Designing a nanobody against ribonuclease P protein component 4

The starting design is a 118-residue nanobody that sits against the strands and neighbouring loops of ribonuclease P protein component 4 from Candidatus Methanomassiliicoccus intestinalis. All structures and binding effects described here are computed predictions, and none has been measured.

Target sequence: MTKKRISSKEIRHISIDRINTLMQMARNESRYGNYIRSKRYVELARKISNKTKTSIPKGDLYCKTCLSPLIPGMNCRVRLNSGHLCIHCLNCGKIIRTSYAYKKSD

Starting nanobody: QVQLQESGGGLVQAGGSLRLSCAASGTTGSILLMGWYRQAPGKEREFVATIDSSGYANYADSVKGRFTISRDNAKNTVYLQMNSLKPEDTAVYYCAVLLSGPPLELYWGQGTQVTVSS

Computed backbone of the complex, before any changes:
């Protein structure tokens, strides 16, 4: 039996796939009102992120305080403020500030 | 490729009205925010109004009560109804669209000229 060796790149790819799946499941559960299960999936995604040193993508928005996935139009409000994106979690009232990429029309 | 098509600009007397439209196409993700910025000659581009996917609107103080932003999510189109226009509203108005990611990306239109004569 030969030992399998997984590179840092392979671990990162596997972790990213797992995180993306969990975050999609969290959003689906939240849309159906299953808030406890939804938050559990976000918590699991965070645990994978911490263990493997793989960041949760910025497009997979969640509230770091209450662990709700953030779904614009449902449980959060979005605005731009002084060059950063402000997301107001309607569940717990916390404001999340994050960056975005600037694209010119030309 | 994301394209933003602005329309509705023009020349109008002070006190008049204009309605701007911006249709977004070629989007690969959800549109989180749509809005309008403006730039007068020799000035920095400034915030006018935004509306998120829930219809929550935010306005610059200088336009509150005069301008109304709305969006049609089915058409990926944002509108700006501009009433009680003043000469200081003269600027190029730019449509802005924030797309979900990764990465989160803010796109700008080409701009439409609004000129308010006194």
């Amino acid at each position: 039996m030969t030992k399998k060796r997984i590179s840092s790149k392979e671990i990162r790819h596997i972790s990213i796939d797992r995180i993306n799946t969990l975050m999609q499941m969290a959003r689906n559960e939240s849309r159906y009102g299953n808030y406890i299960r939804s938050k559990r999936y976000v918590e699991l995604a965070r645990k994978i992120s911490n263990k493997t040193k793989t960041s949760i993508p910025k497009g997979d928005l969640y509230c770091k305080t209450c662990l709700s996935p953030l779904i614009p139009g449902m449980n959060c409000r979005v605005r731009l403020n002084s060059g950063h994106l402000c997301i107001h979690c309607l569940n717990c009232g916390k404001i999340i500030r994050t960056s975005y990429a600037y694209k010119k029309s030309d | 490729q994301v394209q933003l098509q602005e329309s509705g600009g023009g020349l109008v007397q002070a006190g008049g009205s204009l309605r701007l439209s911006c249709a977004a196409s070629g989007t690969t993700g959800s549109i989180l925010l749509m809005g309008w910025y403006r730039q007068a000659p020799g000035k920095e581009r400034e915030f006018v109004a935004t509306i998120d996917s829930s219809g929550y609107a935010n306005y610059a103080d200088s336009v509150k009560g005069r301008f109304t932003i709305s969006r049609d999510n089915a058409k990926n189109t944002v509108y700006l109804q501009m009433n009680s226009l003043k000469p200081e509203d003269t600027a190029v108005y730019y449509c802005a669209v924030l797309l979900s990611g990764p990465p989160l990306e803010l796109y700008w239109g080409q701009g439409t000229q609004v000129t308010v004569s006194s």

Numbering is sequential along each chain, with no antibody scheme, and every mutation is in the nanobody. In its first binding loop, CDR1, L32 rests on target P72 and L33 lies across target V78, R79 and L80. In CDR2, D52 and S53 hydrogen-bond to the backbone of target V78 and G73 respectively, while Y56 leans on target R77. In CDR3, L98 touches target L85 and Y100, and L104 and L106 pair backbone to backbone with the target strand carrying A101 and K103. From the framework, Y37 meets target L80 and W108 meets target Y102.

1. The first variant changes L to W at position 33 and D to G at position 52, and predicted affinity decreases. No reliable complex emerges, so any explanation is an inference from the old contacts. Tryptophan may be too large for leucine's place against target V78, R79 and L80, while glycine cannot supply aspartate's side-chain hydrogen bond. The starting design remains the parent, meaning the best design so far, from which the next variant is made.

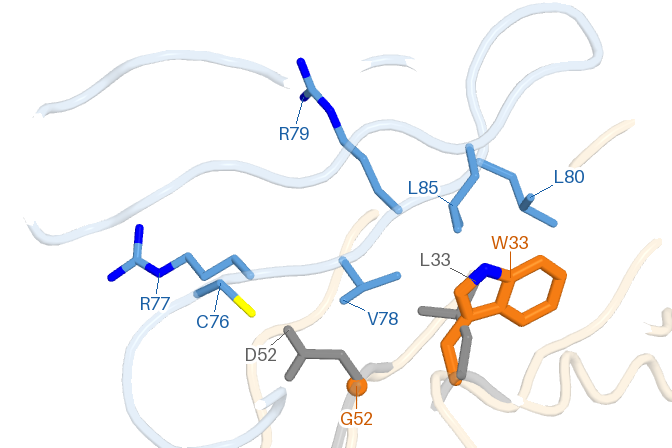
L to W at position 33 and D to G at position 52 are laid onto the parent's pose near target V78, R79 and L80, with old side chains gray, new ones orange and target residues blue. Only one of the repeated predictions is pictured each time, with dashes for its possible hydrogen bonds; the text counts only contacts that most of the models share.

2. Changing D to Y at position 52 and L to Y at position 104 is predicted to diminish binding. The variant's placement is uncertain. Either ring could crowd the interface, one where aspartate bonds to target V78 and the other where leucine meets target Y100. Neither mutation is kept.

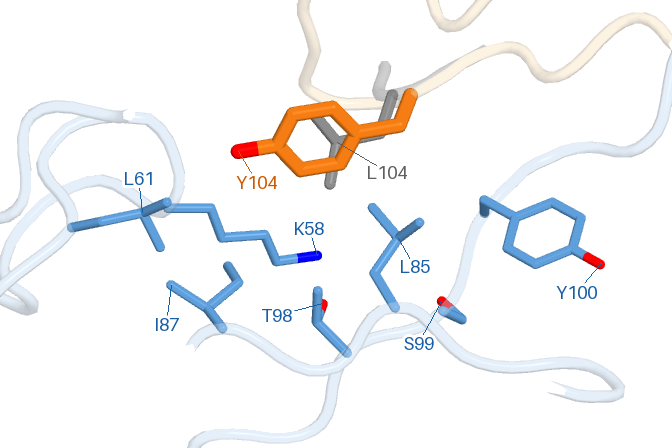
L to Y at position 104 is shown with target K58, L61, L85 and Y100.

3. With E to P at position 105 and L to R at position 106, the modelled interaction gets weaker, and the parent stays. The complex is poorly defined, but proline may distort the stretch that pairs with the target strand. Arginine also brings a charge to where leucine touches target L80 and Y100.

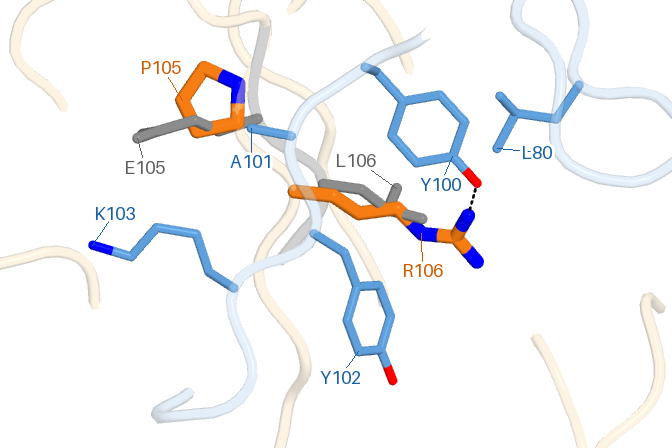
E to P at position 105 and L to R at position 106 appear beside target L80, Y100 and K103.

4. This variant combines Y to N at position 56 with L to F at position 98, and predicted binding is reduced. It has no dependable pose and is set aside. Asparagine offers target R77 less surface than tyrosine does, and phenylalanine may fit poorly against target L85 and Y100.

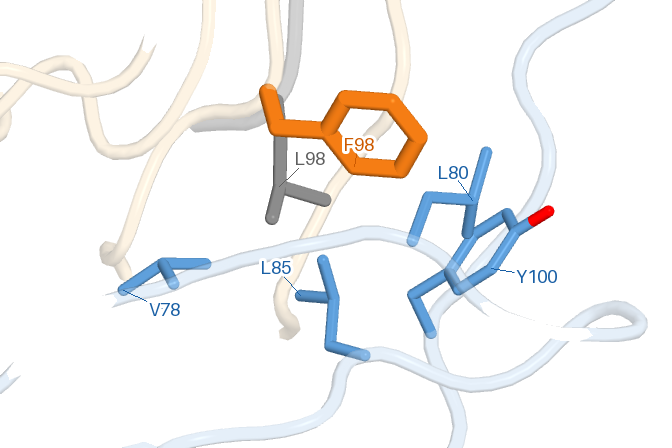
L to F at position 98 is drawn with target V78, L80, L85 and Y100.

5. After L to F at position 33 and Y to I at position 56, predicted affinity decreases, so the parent is retained. The new contacts cannot be read with confidence. A rigid ring may not suit leucine's site beside target V78 and L80, and isoleucine lacks the flat face that tyrosine can offer target R77.

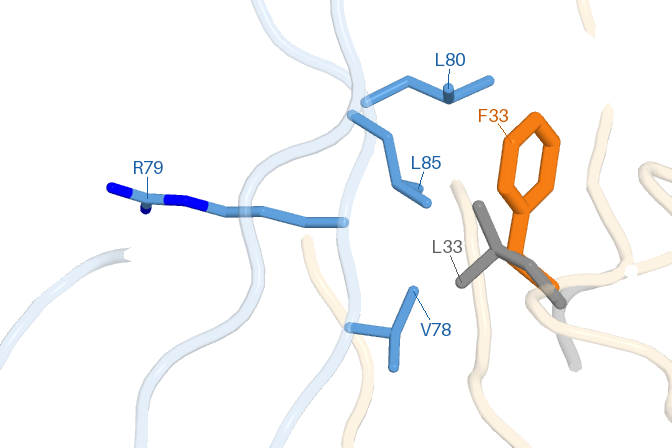
L to F at position 33 is overlaid on the parent's pose near target V78, R79, L80 and L85.

6. Mutating D to L at position 52 and E to M at position 105 weakens the modelled interaction and leaves the pose unsettled. Leucine's side chain cannot hydrogen-bond to target V78, and methionine removes a negative charge beside target K103. Either could matter, and both are dropped.

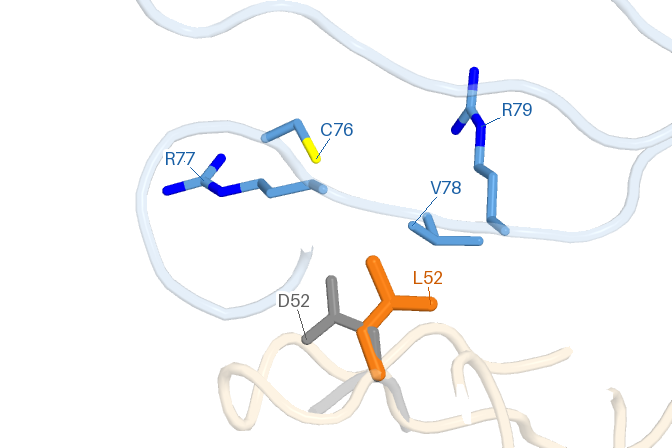
D to L at position 52 is placed on the parent's pose beside target C76, R77, V78 and R79.

7. The mutations L to K at position 32 and Y to N at position 56 are predicted to diminish binding and are not kept. No clear arrangement is found. Lysine puts a charge near nonpolar target P72. Every replacement of nanobody Y56 so far accompanies a predicted loss, which suggests that its contact with target R77 is useful, though none tests it alone.

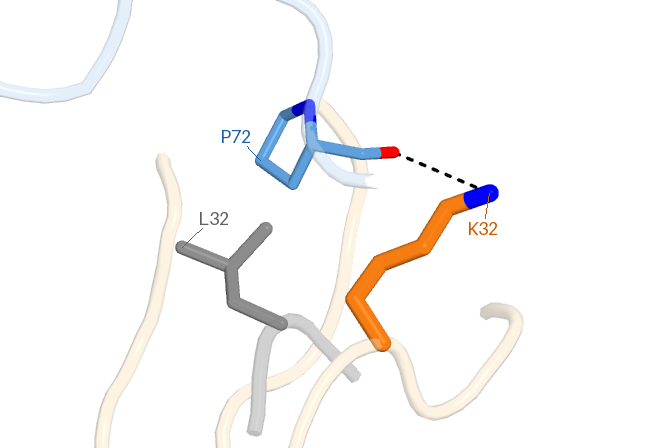
L to K at position 32 is shown with target P72.

8. With P to R at position 102 and E to V at position 105, predicted affinity increases. Where proline has no lasting contact, arginine forms a salt bridge with target D60, hydrogen-bonds to target N20 and lies against target P57, although it also nears the like charge of target R27. Valine keeps the contact with target K103 and adds target A101. Nanobody L104 and L106 gain contacts with target G59 and Y102 respectively, while W108 loses its hydrogen bond to target Y102. Arginine's reach is a plausible explanation, but the mutations are not tested separately. This variant becomes the parent.

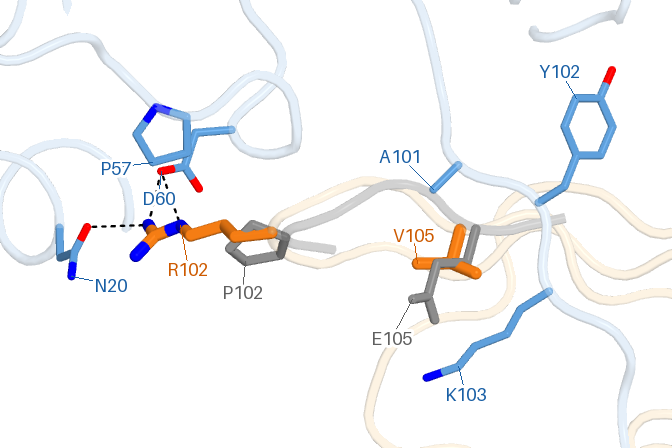
P to R at position 102 and E to V at position 105 appear with target N20, P57, D60, A101 and K103.

9. Changing S to R at position 53 and L to Q at position 106 greatly reduces predicted binding, and no trustworthy pose results. In the parent, which is kept, serine bonds to the backbone of target P72, and leucine touches target L80, Y100 and Y102. Arginine may be too long for the first role and glutamine too polar for the second.

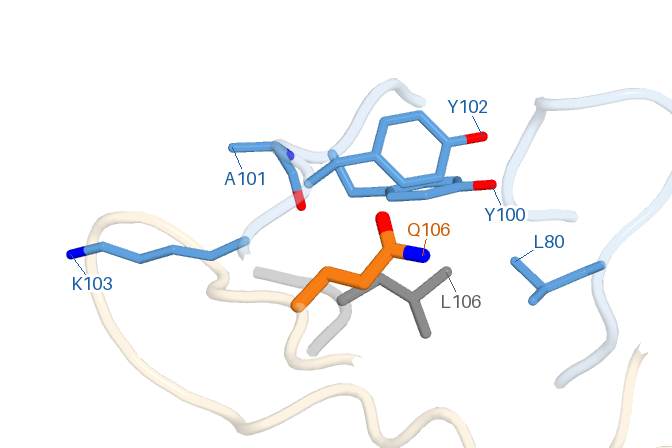
L to Q at position 106 is laid onto the parent's pose near target L80, Y100 and Y102.

10. The next variant carries L to R at position 32 and Y to K at position 107, and the modelled interaction gets much weaker. Its placement is unresolved, and it is discarded. Arginine replaces a nonpolar partner for target P72, while lysine may repel target K103, which tyrosine contacts in the parent.

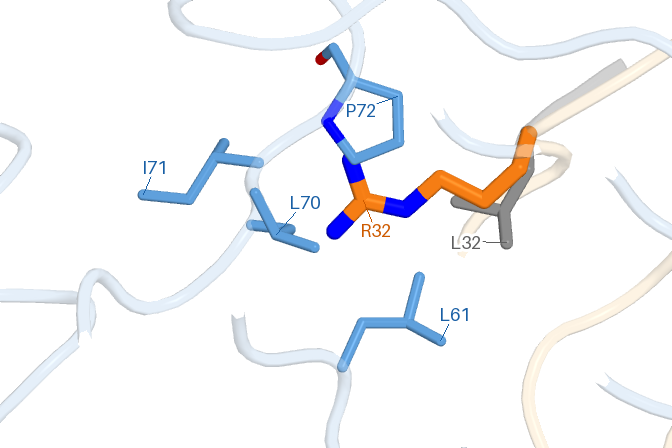
L to R at position 32 is overlaid on the parent's pose beside target L61, L70, I71 and P72.

11. With L to Q at position 104 and Y to D at position 107, predicted affinity decreases sharply, and the parent stands. There is no reliable structure to inspect. Aspartate might seem a good partner for target K103, but any attraction is apparently outweighed, perhaps by losing the tyrosine ring or leucine's nonpolar contact with target Y100.

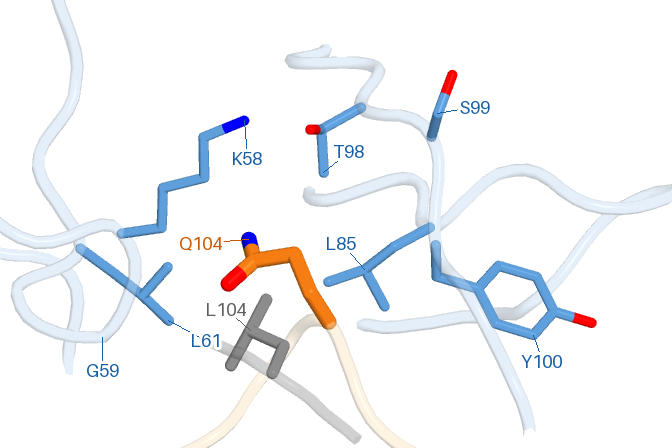
L to Q at position 104 is drawn among target G59, L61, L85 and Y100.

12. Together, N to L at position 58 and R to L at position 102 are predicted to diminish binding greatly. The pose is uncertain, and neither is adopted. Leucine cannot reproduce arginine's salt bridge to target D60 or its hydrogen bond to target N20. The other leucine replaces a polar neighbour of target R79, which may add to the cost.

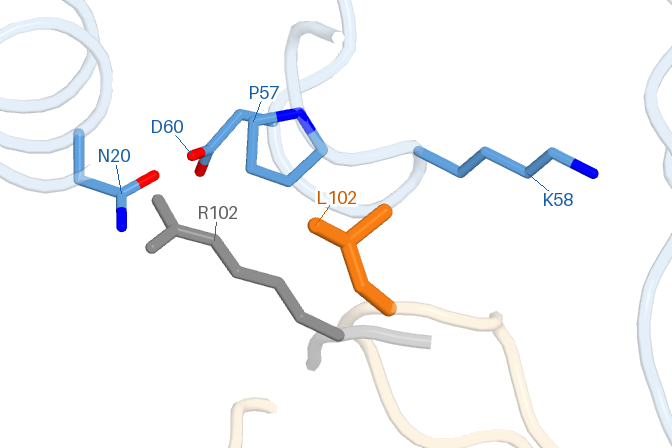
R to L at position 102 is shown with target N20, P57, K58 and D60.

13. Pairing L to F at position 33 with N to D at position 58 makes the modelled interaction much weaker, so the parent is unchanged. The complex is again ill defined. Charge alone would favor aspartate near target R79, so it does not explain the result. Every aromatic replacement at position 33 accompanies a predicted loss, hinting at a shape mismatch, though always alongside another mutation.

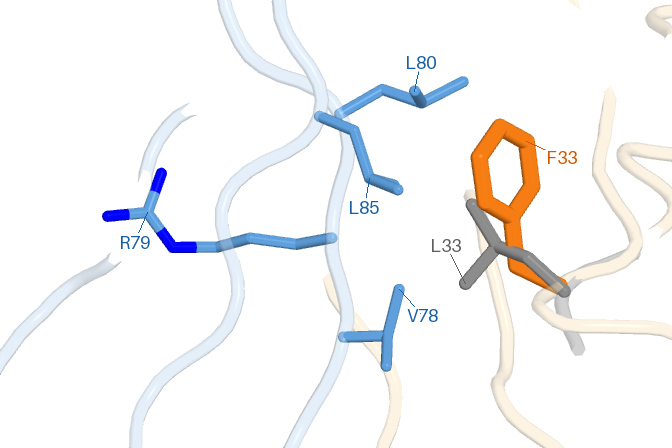
L to F at position 33 is set on the parent's pose against target V78, R79, L80 and L85.

14. After L to I at position 104 and L to E at position 106, predicted binding is reduced. Both residues keep their backbone hydrogen bonds, and isoleucine stays on target Y100 while trading target G59 for L85. Glutamate, however, lacks leucine's contact with target L80, which nanobody Y37 also loses, and the nanobody's N-terminus lets go of target D106. Side-chain fit therefore seems to matter even when the strand pairing survives. The parent is retained.

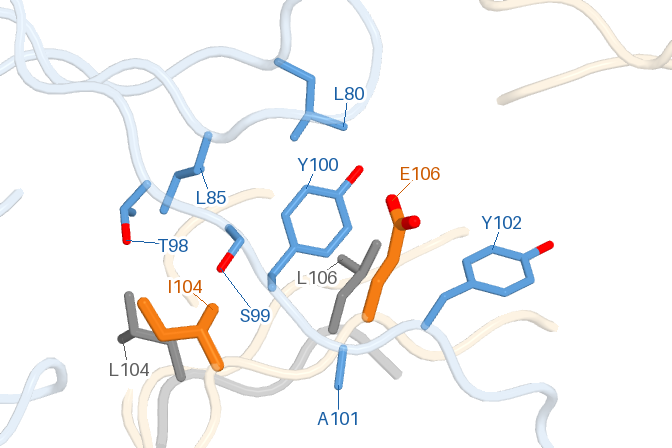
L to I at position 104 and L to E at position 106 appear with target L80, L85, Y100 and Y102.

15. Changing L to I at position 33 and S to G at position 54 is predicted to boost binding. Isoleucine preserves the contacts with target V78, R79 and L80 and also reaches target L85. Glycine only grazes target P72 and G73, and nanobody S53 loses its hydrogen bond to target P72. A better nonpolar fit may outweigh that loss, or glycine may ease the loop's conformation. Both mutations pass into the new parent.

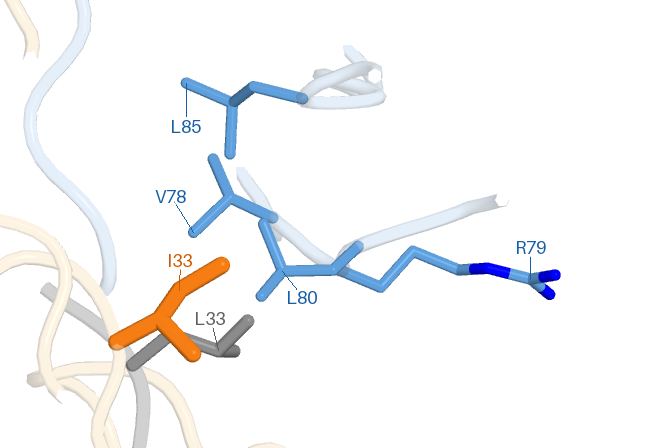
L to I at position 33 is shown beside target V78, R79, L80 and L85.

16. With P to Y at position 103 and V to E at position 105, predicted binding is improved. Proline has no persistent contact, tyrosine merely brushes target K58, and the restored glutamate touches target K103 but gives up A101, so the direct contacts explain little. Elsewhere, nanobody G101 gains a backbone hydrogen bond with target G59, and L32 reaches target V78 and L85, while W108 loses backbone pairing with target K103 and S105. Removing proline may let CDR3 settle differently, and glutamate may complement the target's lysine. This variant becomes the parent.

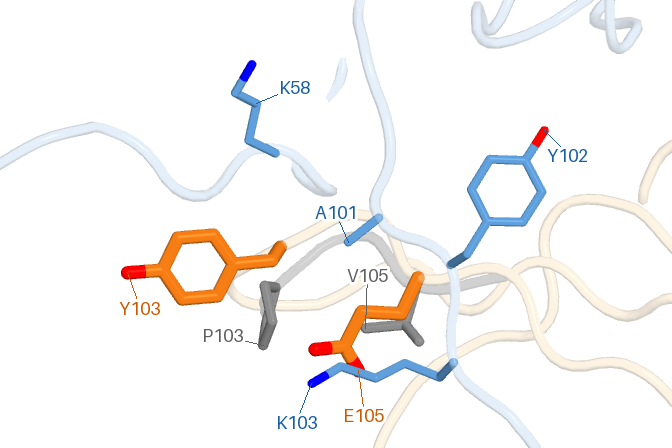
P to Y at position 103 and V to E at position 105 are drawn with target K58, A101, Y102 and K103.

17. Mutating I to T at position 33 and G to D at position 101 decreases predicted affinity substantially. The smaller, more polar threonine keeps target V78 but loses R79, L80 and L85. Aspartate only skims target G59 and lacks glycine's backbone bond to it, although nanobody S100 now bonds there. Nanobody L32 also leaves target V78 and L85 for P72. Poorer nonpolar coverage and a less adaptable loop could both contribute, and neither mutation is kept.

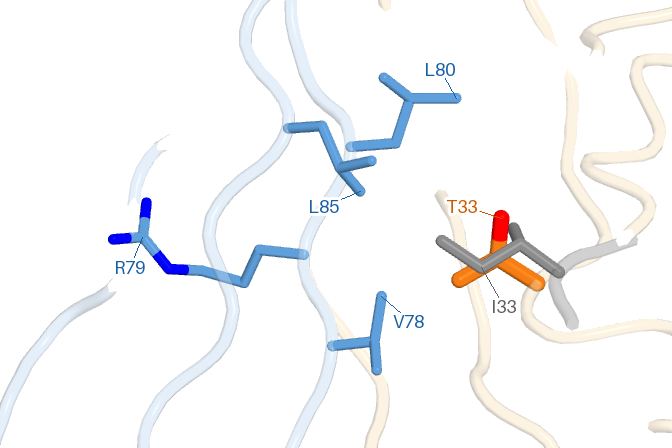
I to T at position 33 appears with target V78, R79, L80 and L85.

The best design overall is variant 16, with a confidently modelled interface and predicted binding much improved over the start. It carries L to I at position 33, S to G at position 54, P to R at position 102 and P to Y at position 103, with position 105 back at its original glutamate.

Final nanobody: QVQLQESGGGLVQAGGSLRLSCAASGTTGSILIMGWYRQAPGKEREFVATIDSGGYANYADSVKGRFTISRDNAKNTVYLQMNSLKPEDTAVYYCAVLLSGRYLELYWGQGTQVTVSS

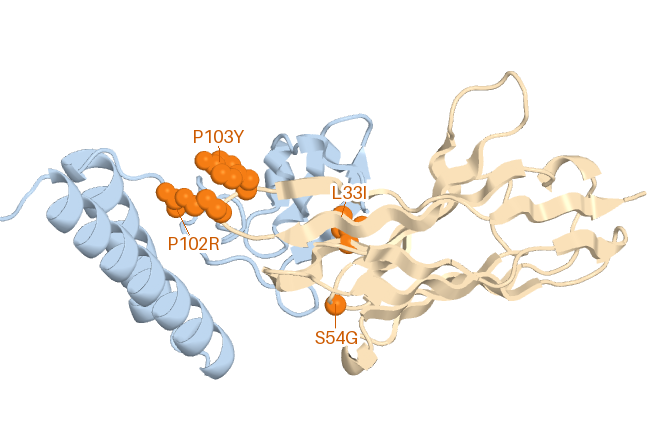
The whole final complex shows the target in pale blue and the nanobody in pale orange, with side chains that differ from the start as orange spheres.

The predictions favor a binder that covers the target's nonpolar V78, L80, L85 and Y100 with aliphatic side chains: isoleucine at position 33 and leucines at 32, 98, 104 and 106. Backbone hydrogen bonds align this surface, joining nanobody positions 104 and 106 to the target strand at A101 and K103, and glycine at 101 to target G59. Around it, the favored design keeps aspartate at 52 to bond with the backbone of target V78, asparagine at 58 beside target R79, and tyrosines at 56 and 107 against target R77 and K103. Position 102 appears to suit a long polar side chain, though its partners vary: in the final model, arginine bonds to target S55 and the backbone of K58, and the earlier salt bridge is absent.

The predictions disfavor aromatic rings or threonine at 33, charged or polar replacements for the leucines at 32, 104 and 106, and loss of the nanobody's D52, Y56, G101, R102 or Y107. Because the mutations come in pairs, each preference is an inference, best supported where different variants at the same position agree.